Substitutions in a nanobody against the thioesterase YigI

The target is the medium/long-chain acyl-CoA thioesterase YigI, from the Terrabacteria group.

Target sequence: MSIERERLLQLLHRPRFHQFLGLQLEEAKEGYVKLRLPYRDDFLGDEGGTYIHGGVIASLIDVAGDFALITVYGRGLPTVDLRIDYLRPAQKGDLFAEAAVVKGGRTLGVADITVTNGAGKKIAVGRGLYSTAGT

Starting nanobody, numbered sequentially along the chain: EVQLVESGGGLVQPGGSLRLSCAASGFDDDVGRMSWVRQAPGKGLEWVSYIGVDSTFINYADSVKGRFTISRDNSKNTLYLQMNSLRAEDTASYYCARRDYSSGGPYVWGQGTLVTVSS

Predicted complex (target, then binder):
Amino acid sequence: MSIERERLLQLLHRPRFHQFLGLQLEEAKEGYVKLRLPYRDDFLGDEGGTYIHGGVIASLIDVAGDFALITVYGRGLPTVDLRIDYLRPAQKGDLFAEAAVVKGGRTLGVADITVTNGAGKKIAVGRGLYSTAGT
Amino acid sequence: EVQLVESGGGLVQPGGSLRLSCAASGFDDDVGRMSWVRQAPGKGLEWVSYIGVDSTFINYADSVKGRFTISRDNSKNTLYLQMNSLRAEDTASYYCARRDYSSGGPYVWGQGTLVTVSS
């Protein structure tokens, strides 16, 4: 395991909220990460227990976008804005977020994120803006 | 247009030192992770070192660790490679490389600068 991957894992697993989500690092390279959100019943958004809550999906998108930029900047970056299009209801099961850097700025970084289910169907797409100020 | 321009190569005796520079210009991304890559005569590409935007995620090939130091000055959009204790096997063309994130992330390469280590 490279020193870079070890640092990414420390950054991913240190926040208690990421531990609550159970986030796993599937893949990382310069300007790109793939995260897995392992399914739990706690993530269901309706009392009938059918679909994963949109807020959980938004949380996955936010972290994935941040981590794509971390591979370039080397530190966690505060979120400035998220735009999310929910394209398909997320049935029970693991979700995967692939995030790629769109722009590395001195004050703002931009990432695009795609969320898929275990069958590869697109669940949501997002764009995150993160503060890179202090660079 | 997007450009990476290397400089600082030359002829040096074994045990000597050189400092390479790479000036970046024209990128829509003001900053990005940067690399030094070298190609020895008749050989393939070898990733020598890379450095993150905040001078983090620094990595070196085992062949240069302890002898080469990568650094950057973001105010000048410039990447550096300090090469000490040079050996004949360090003879290569040295390239600066950076991804263009706004164009889908292909690597952009400079023209290279030749380093020759010979007695």

All the structures and binding outcomes described here were computed; none was measured in a laboratory.

1. The first design put three substitutions into the starting nanobody, which served as the first reference: D30R and F57L, in CDR1 and CDR2, and Y101L in CDR3. It scores far below the reference, which stayed in place. D30 had paired backbone to backbone with the target's G104 and lain against its R106. F57 had covered the target's E4, R7, L8, I70, T71 and G74, while Y101 had hydrogen-bonded to E30 and touched V72 and V101. The model could not place the new design reliably, so there are no new contacts to compare. D30R does bring a positive charge towards the target's R106, and that repulsion may have contributed, but the three effects cannot be separated.

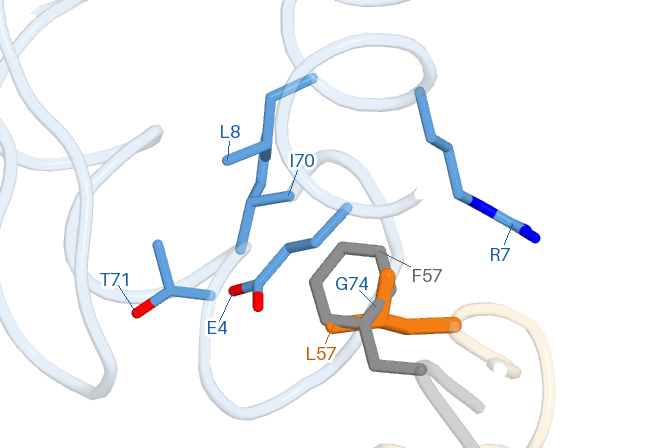
Close-up of F57L, with the old side chain gray, the new one orange and the target's E4, R7, L8, I70, T71 and G74 blue. In every panel, a dashed line is a polar contact in that particular model; a bond that most other predictions lack is treated as absent in the text.

2. The next design carried one substitution in CDR1, G32Y. It is predicted to impair binding severely, so the starting nanobody remained the reference. G32 has no side chain and had only grazed the target's V72. Tyrosine adds a large aromatic ring with a hydroxyl group, but the model gave no dependable position for the complex. The contacts therefore don't explain the result.

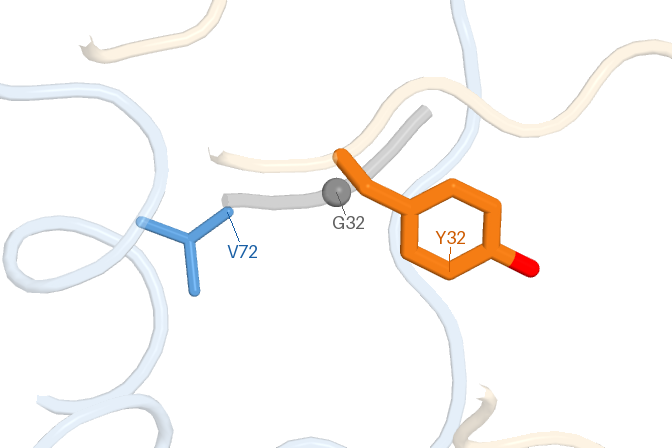
Close-up of G32Y beside the target's V72.

3. Design 3 made the substitution Y50F in CDR2, which removes a single hydroxyl group. It scores above the reference and replaced it. Y50 had hydrogen-bonded to the target's E4; F50 could only rest against that residue. Nearby, the backbone of T56 gained a hydrogen bond to the target's R7, while F57 lost its contacts with L8 and I70. Giving up a hydrogen bond to a charged residue would not usually be expected to help, and these mixed changes offer no clear reason for the gain.

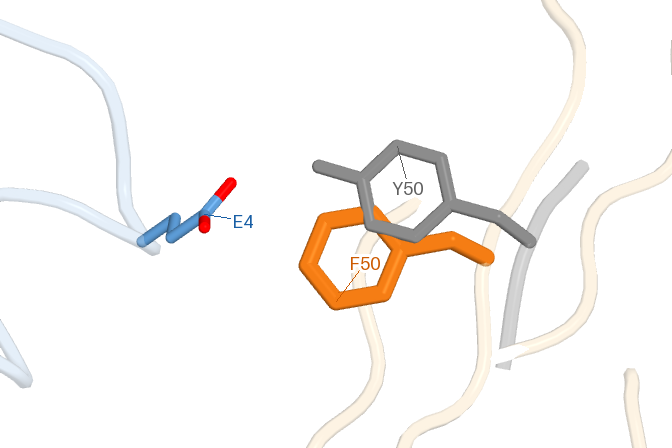
Close-up of Y50F beside the target's E4.

4. With F50 in the reference, design 4 tried V53W, also in CDR2. The modelled interaction gets weaker, and the reference was kept. V53 had paired through its backbone with the target's V72 and fitted against V72, Y73 and T135. W53 held no lasting contact with the target. Its neighbors shifted too: D54 lost its backbone pairing with Y73, T56 lost its bond to R7, and F57 moved off E4 and onto V72 and Y73. V31 did pick up a contact with G105. The likely reason is size, since tryptophan is much bulkier than the valine that had fitted there.

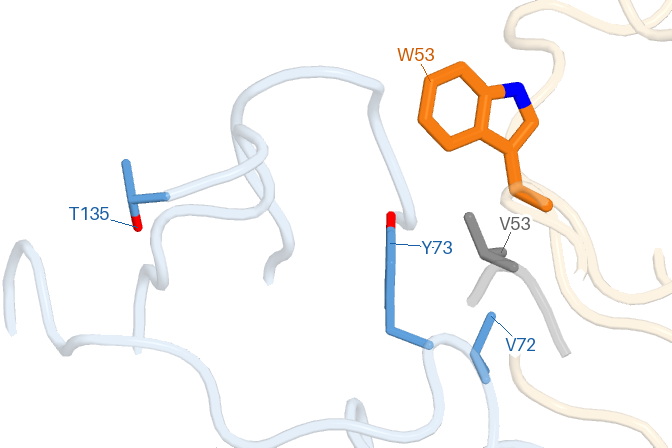
Close-up of V53W with the target's V72, Y73 and T135.

5. Design 5 combined G32E in CDR1, D54I in CDR2 and Y107F in CDR3. It scores far below the reference, which did not change. In the reference, G32 only brushed the target's V72. D54 paired backbone to backbone with Y73 and lay against G74, and Y107 both touched E30 and hydrogen-bonded to it. No reliable arrangement emerged for the new design. Y107F removes the hydroxyl group that could bond to E30, a plausible part of the loss, but nothing here separates it from the other two substitutions.

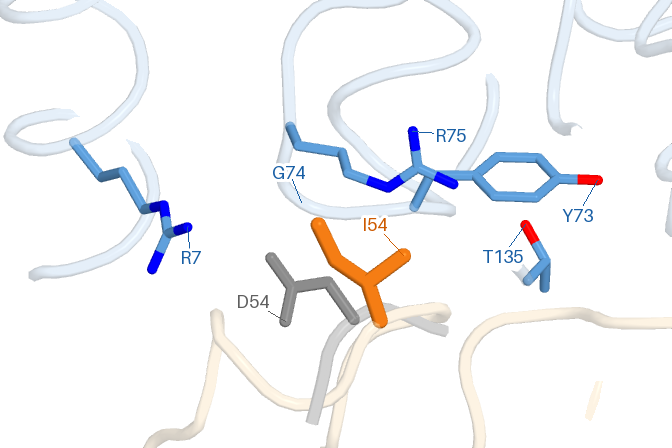
Close-up of D54I, laid onto the earlier design's pose, with the target's R7, Y73, G74, R75 and T135.

6. A single substitution in CDR2, G52M, made up design 6. It is predicted to improve binding, and it became the new reference. G52 had made only slight contact with the target's V72 and Y73, whereas M52 spread across E4, T71, V72, Y73 and G74. There was a price nearby: F50 lost its contact with E4, T56 its backbone bond to R7, and F57 its contact with T71. The gain probably reflects the long, flexible, largely nonpolar methionine side chain covering surface that glycine left open.

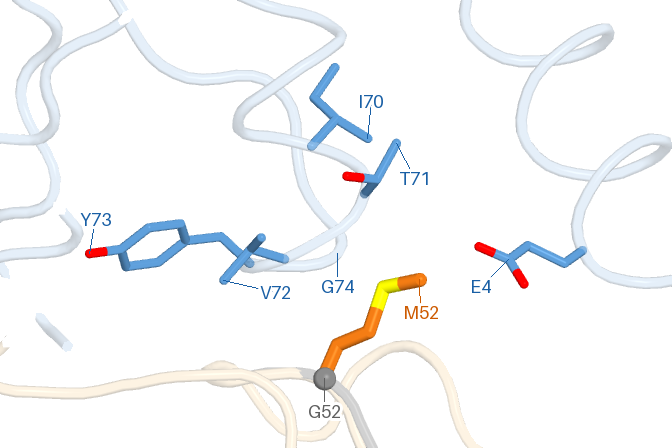
Close-up of G52M with the target's E4, I70, T71, V72, Y73 and G74.

7. Design 7 changed the neighboring CDR2 position with D54V. The modelled interaction gets much weaker, so the reference with M52 stood. D54 had formed a salt bridge with the target's R75 and a backbone pairing with Y73. With valine, the complex had no trustworthy placement. Valine's side chain has neither a charge nor a hydrogen-bonding group, which makes it a poor partner for R75, and that may be why the design fell so far.

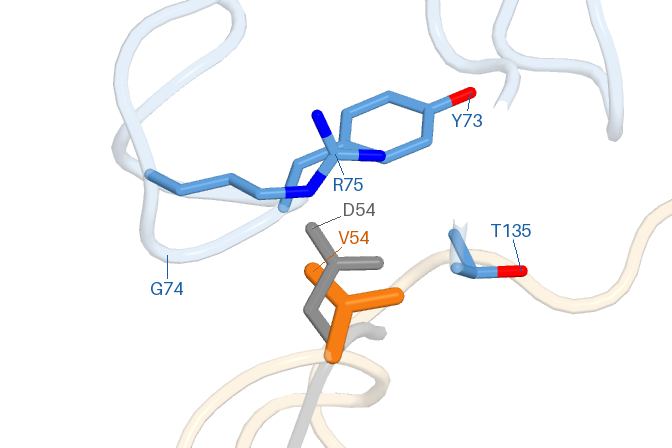
Close-up of D54V with the target's Y73, G74, R75 and T135.

8. In CDR1, design 8 made the substitution R33H. It scores far below the reference, which was retained. R33 had bridged two acidic residues of the target, E4 and E30. It also lay against E30 and V72, and its side chain hydrogen-bonded to the backbone of T71. The histidine version could not be placed with confidence. Histidine is shorter than arginine and mostly uncharged at neutral pH, so it probably cannot replace those paired charges.

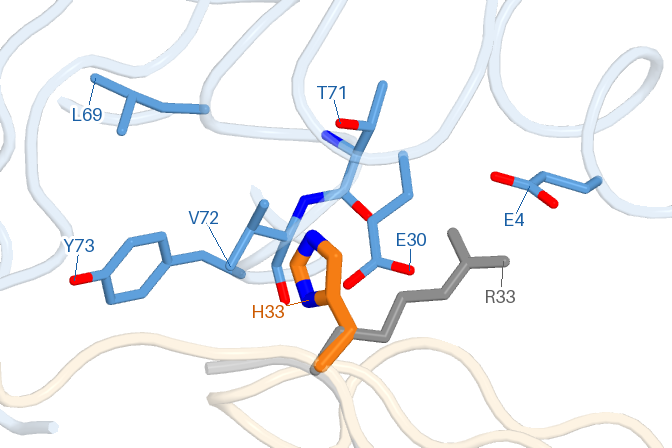
Close-up of R33H, laid onto the earlier design's pose, with the target's E4, E30, L69, T71, V72 and Y73.

9. Design 9 brought together G32Y in CDR1, D54T in CDR2 and S103G in CDR3. It is predicted to bind better than the reference, and all three substitutions were carried forward. Y32 hydrogen-bonded to the target's E30 and covered V72. T54 gave up the salt bridge with R75 but kept the backbone pairing with Y73. Its side chain also bonded to the backbone of Y73 and touched Y73, R75 and T135. G103 came lightly against V101 and V102, where S103 had made no stable contact. In CDR1, D29 and D30 both gained salt bridges with K103; D29 also paired through its backbone with R106, while both lost bonds to G104. The new polar contacts may explain the gain, though no single substitution can claim it. G32Y had done badly alone in the starting nanobody, so its effect appears to depend on its surroundings.

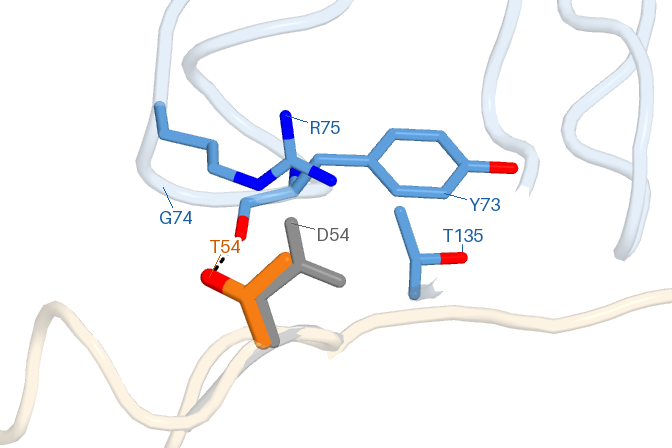
Close-up of D54T with the target's Y73, G74, R75 and T135.

10. The same three positions changed again in design 10: Y32D, T54D and G103E. This combination scores far below the reference, which was left unchanged. D32 sat close to the target's E30, replacing a hydrogen bond with two like charges. D54 kept the backbone pairing with Y73 but lost the side-chain bond and the contacts with R75 and T135. E103 found no stable partner. R33 regained a salt bridge with E30, but N74 and S102 lost side-chain bonds to the backbones of T135 and G104. Repulsion between D32 and E30 is a reasonable suspect, although the design doesn't isolate it.

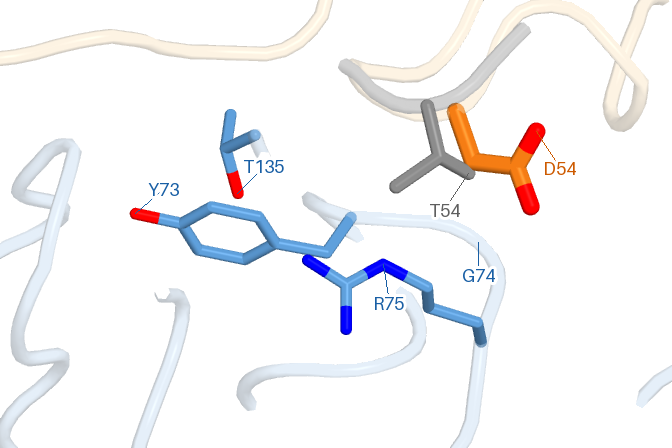
Close-up of T54D with the target's Y73, G74, R75 and T135.

11. Design 11 made one substitution in CDR1, D29G. The prediction is a large loss of binding, and the reference held. D29 had formed a salt bridge with the target's K103, paired through its backbone with R106 and lain against R106. G29 merely skimmed R106. Y32 also lost its contacts with E30 and V72, and R99 its salt bridge with E30, while R33 gained one with E30 and Y101 touched V72 and V101. The simplest inference is that glycine, with no side chain, could not supply the negative charge that had faced K103.

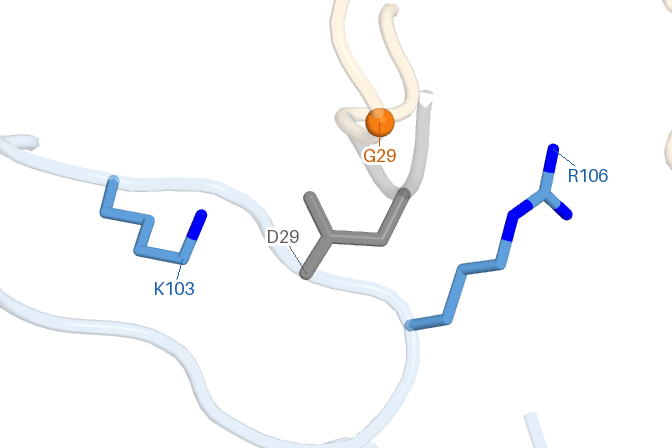
Close-up of D29G with the target's K103 and R106.

12. Design 12 returned to CDR2 with F50Y, restoring the residue found in the starting nanobody. It scores above the reference and took its place. F50 had scarcely met the target's E4, while Y50 hydrogen-bonded to it. Tyrosine's hydroxyl group gives the charged E4 a polar partner, which may account for the gain. Since the opposite substitution had helped in the starting nanobody, the preference at this position seems to depend on the residues around it.

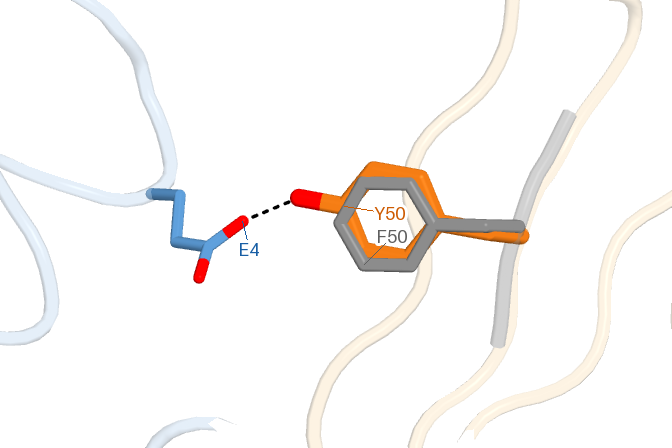
Close-up of F50Y beside the target's E4.

13. The substitution in design 13 was M52G, which put the original glycine back into CDR2. It is predicted to impair binding severely, and M52 stayed in the reference. M52 had covered the target's E4, T71, V72, Y73 and G74; with glycine, no dependable complex was found. Losing that broad side-chain contact is the probable cause, in line with the gain seen when methionine was introduced.

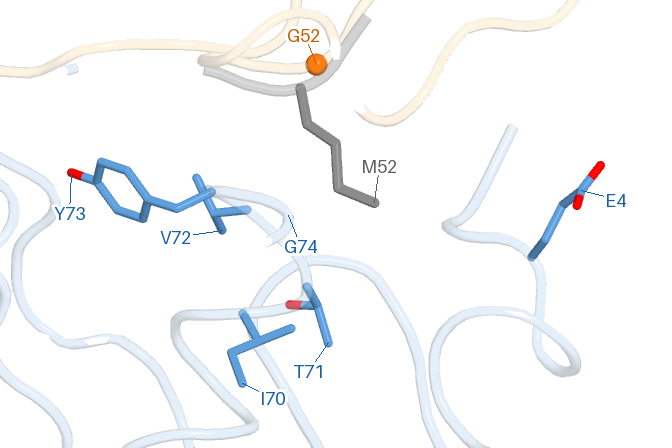
Close-up of M52G with the target's E4, I70, T71, V72, Y73 and G74.

14. Design 14 tested R33W in CDR1. The modelled interaction gets far weaker, and the reference was not replaced. R33 had formed a salt bridge with the target's E4, lain against E30 and hydrogen-bonded through its side chain to the backbone of T71. The tryptophan version had no reliable placement. Tryptophan is large but carries no positive charge, so it probably cannot satisfy this acidic part of the target.

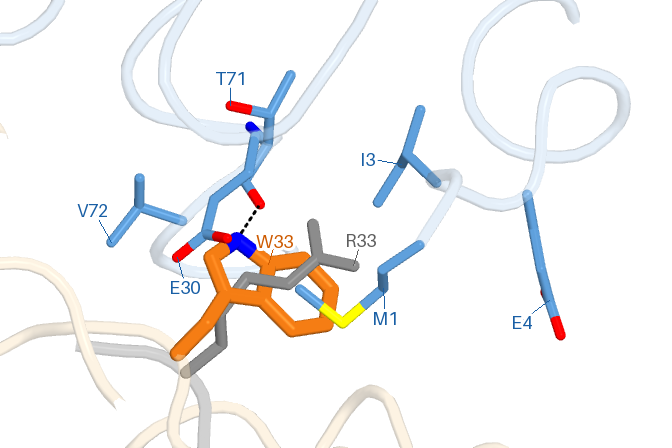
Close-up of R33W with the target's M1, I3, E4, E30, T71 and V72.

15. The last design made the substitution S102T in CDR3. It scores below the reference, which was kept. The side chain of S102 had hydrogen-bonded to the backbone of the target's G104. T102 instead lay against V72 and G104, without that bond. In CDR1, D30 lost its salt bridge with K103 and V31 its contact with G105. Threonine still has a hydroxyl group, so its extra methyl group may have been what disturbed the fit.

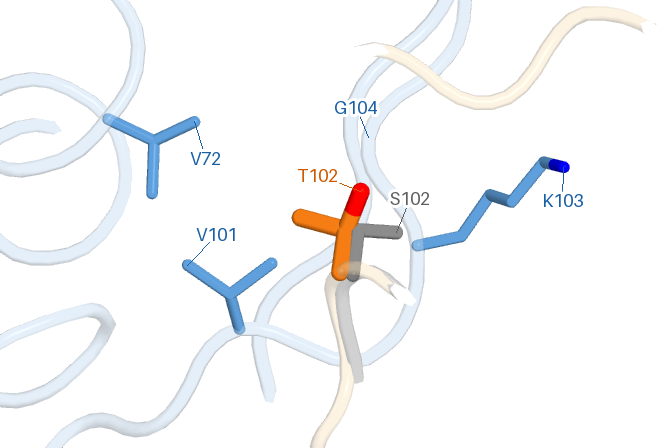
Close-up of S102T with the target's V72, V101, K103 and G104.

The best design overall was design 12, which scores far above the starting nanobody. It differs from it by G32Y, G52M, D54T and S103G.

Final sequence: EVQLVESGGGLVQPGGSLRLSCAASGFDDDVYRMSWVRQAPGKGLEWVSYIMVTSTFINYADSVKGRFTISRDNSKNTLYLQMNSLRAEDTASYYCARRDYSGGGPYVWGQGTLVTVSS

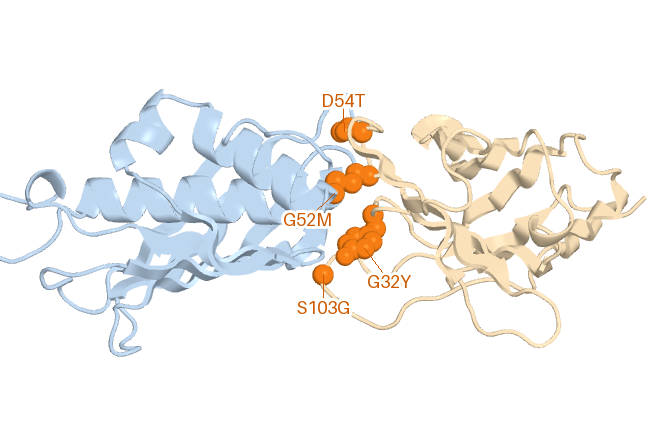
The whole final complex, with the target pale blue, the binder pale orange and the side chains that differ from the start shown as orange spheres.

What this target wants from a binder, as far as the predictions go, is charge matched on two sides of the site and a close fit between them. The clearest need is arginine at position 33, facing the target's acidic E4 and E30: histidine and tryptophan both scored far lower. On the other side, the predictions favor an acidic D29 opposite K103. D30 faces K103 as well, but its replacement was tried only alongside others.

In CDR2, they favor a long, nonpolar methionine at 52 and a compact valine at 53, where tryptophan was too much. Position 54 seems to suit a small side chain that can hydrogen-bond. Valine alone did badly there, while threonine did well in company. Tyrosine at 50 suits E4 in the final setting, though phenylalanine was preferred earlier.

Tyrosine at 32 can reach E30 and V72, but it failed alone in the starting nanobody. Acidic residues at 32 are best avoided so close to E30, with the caution that both were tested in combinations. Serine at 102 is favored over threonine. F57, Y101 and Y107 all make contacts worth keeping, but they were changed only in groups, so their separate value remains unsettled, as does that of glycine at 103.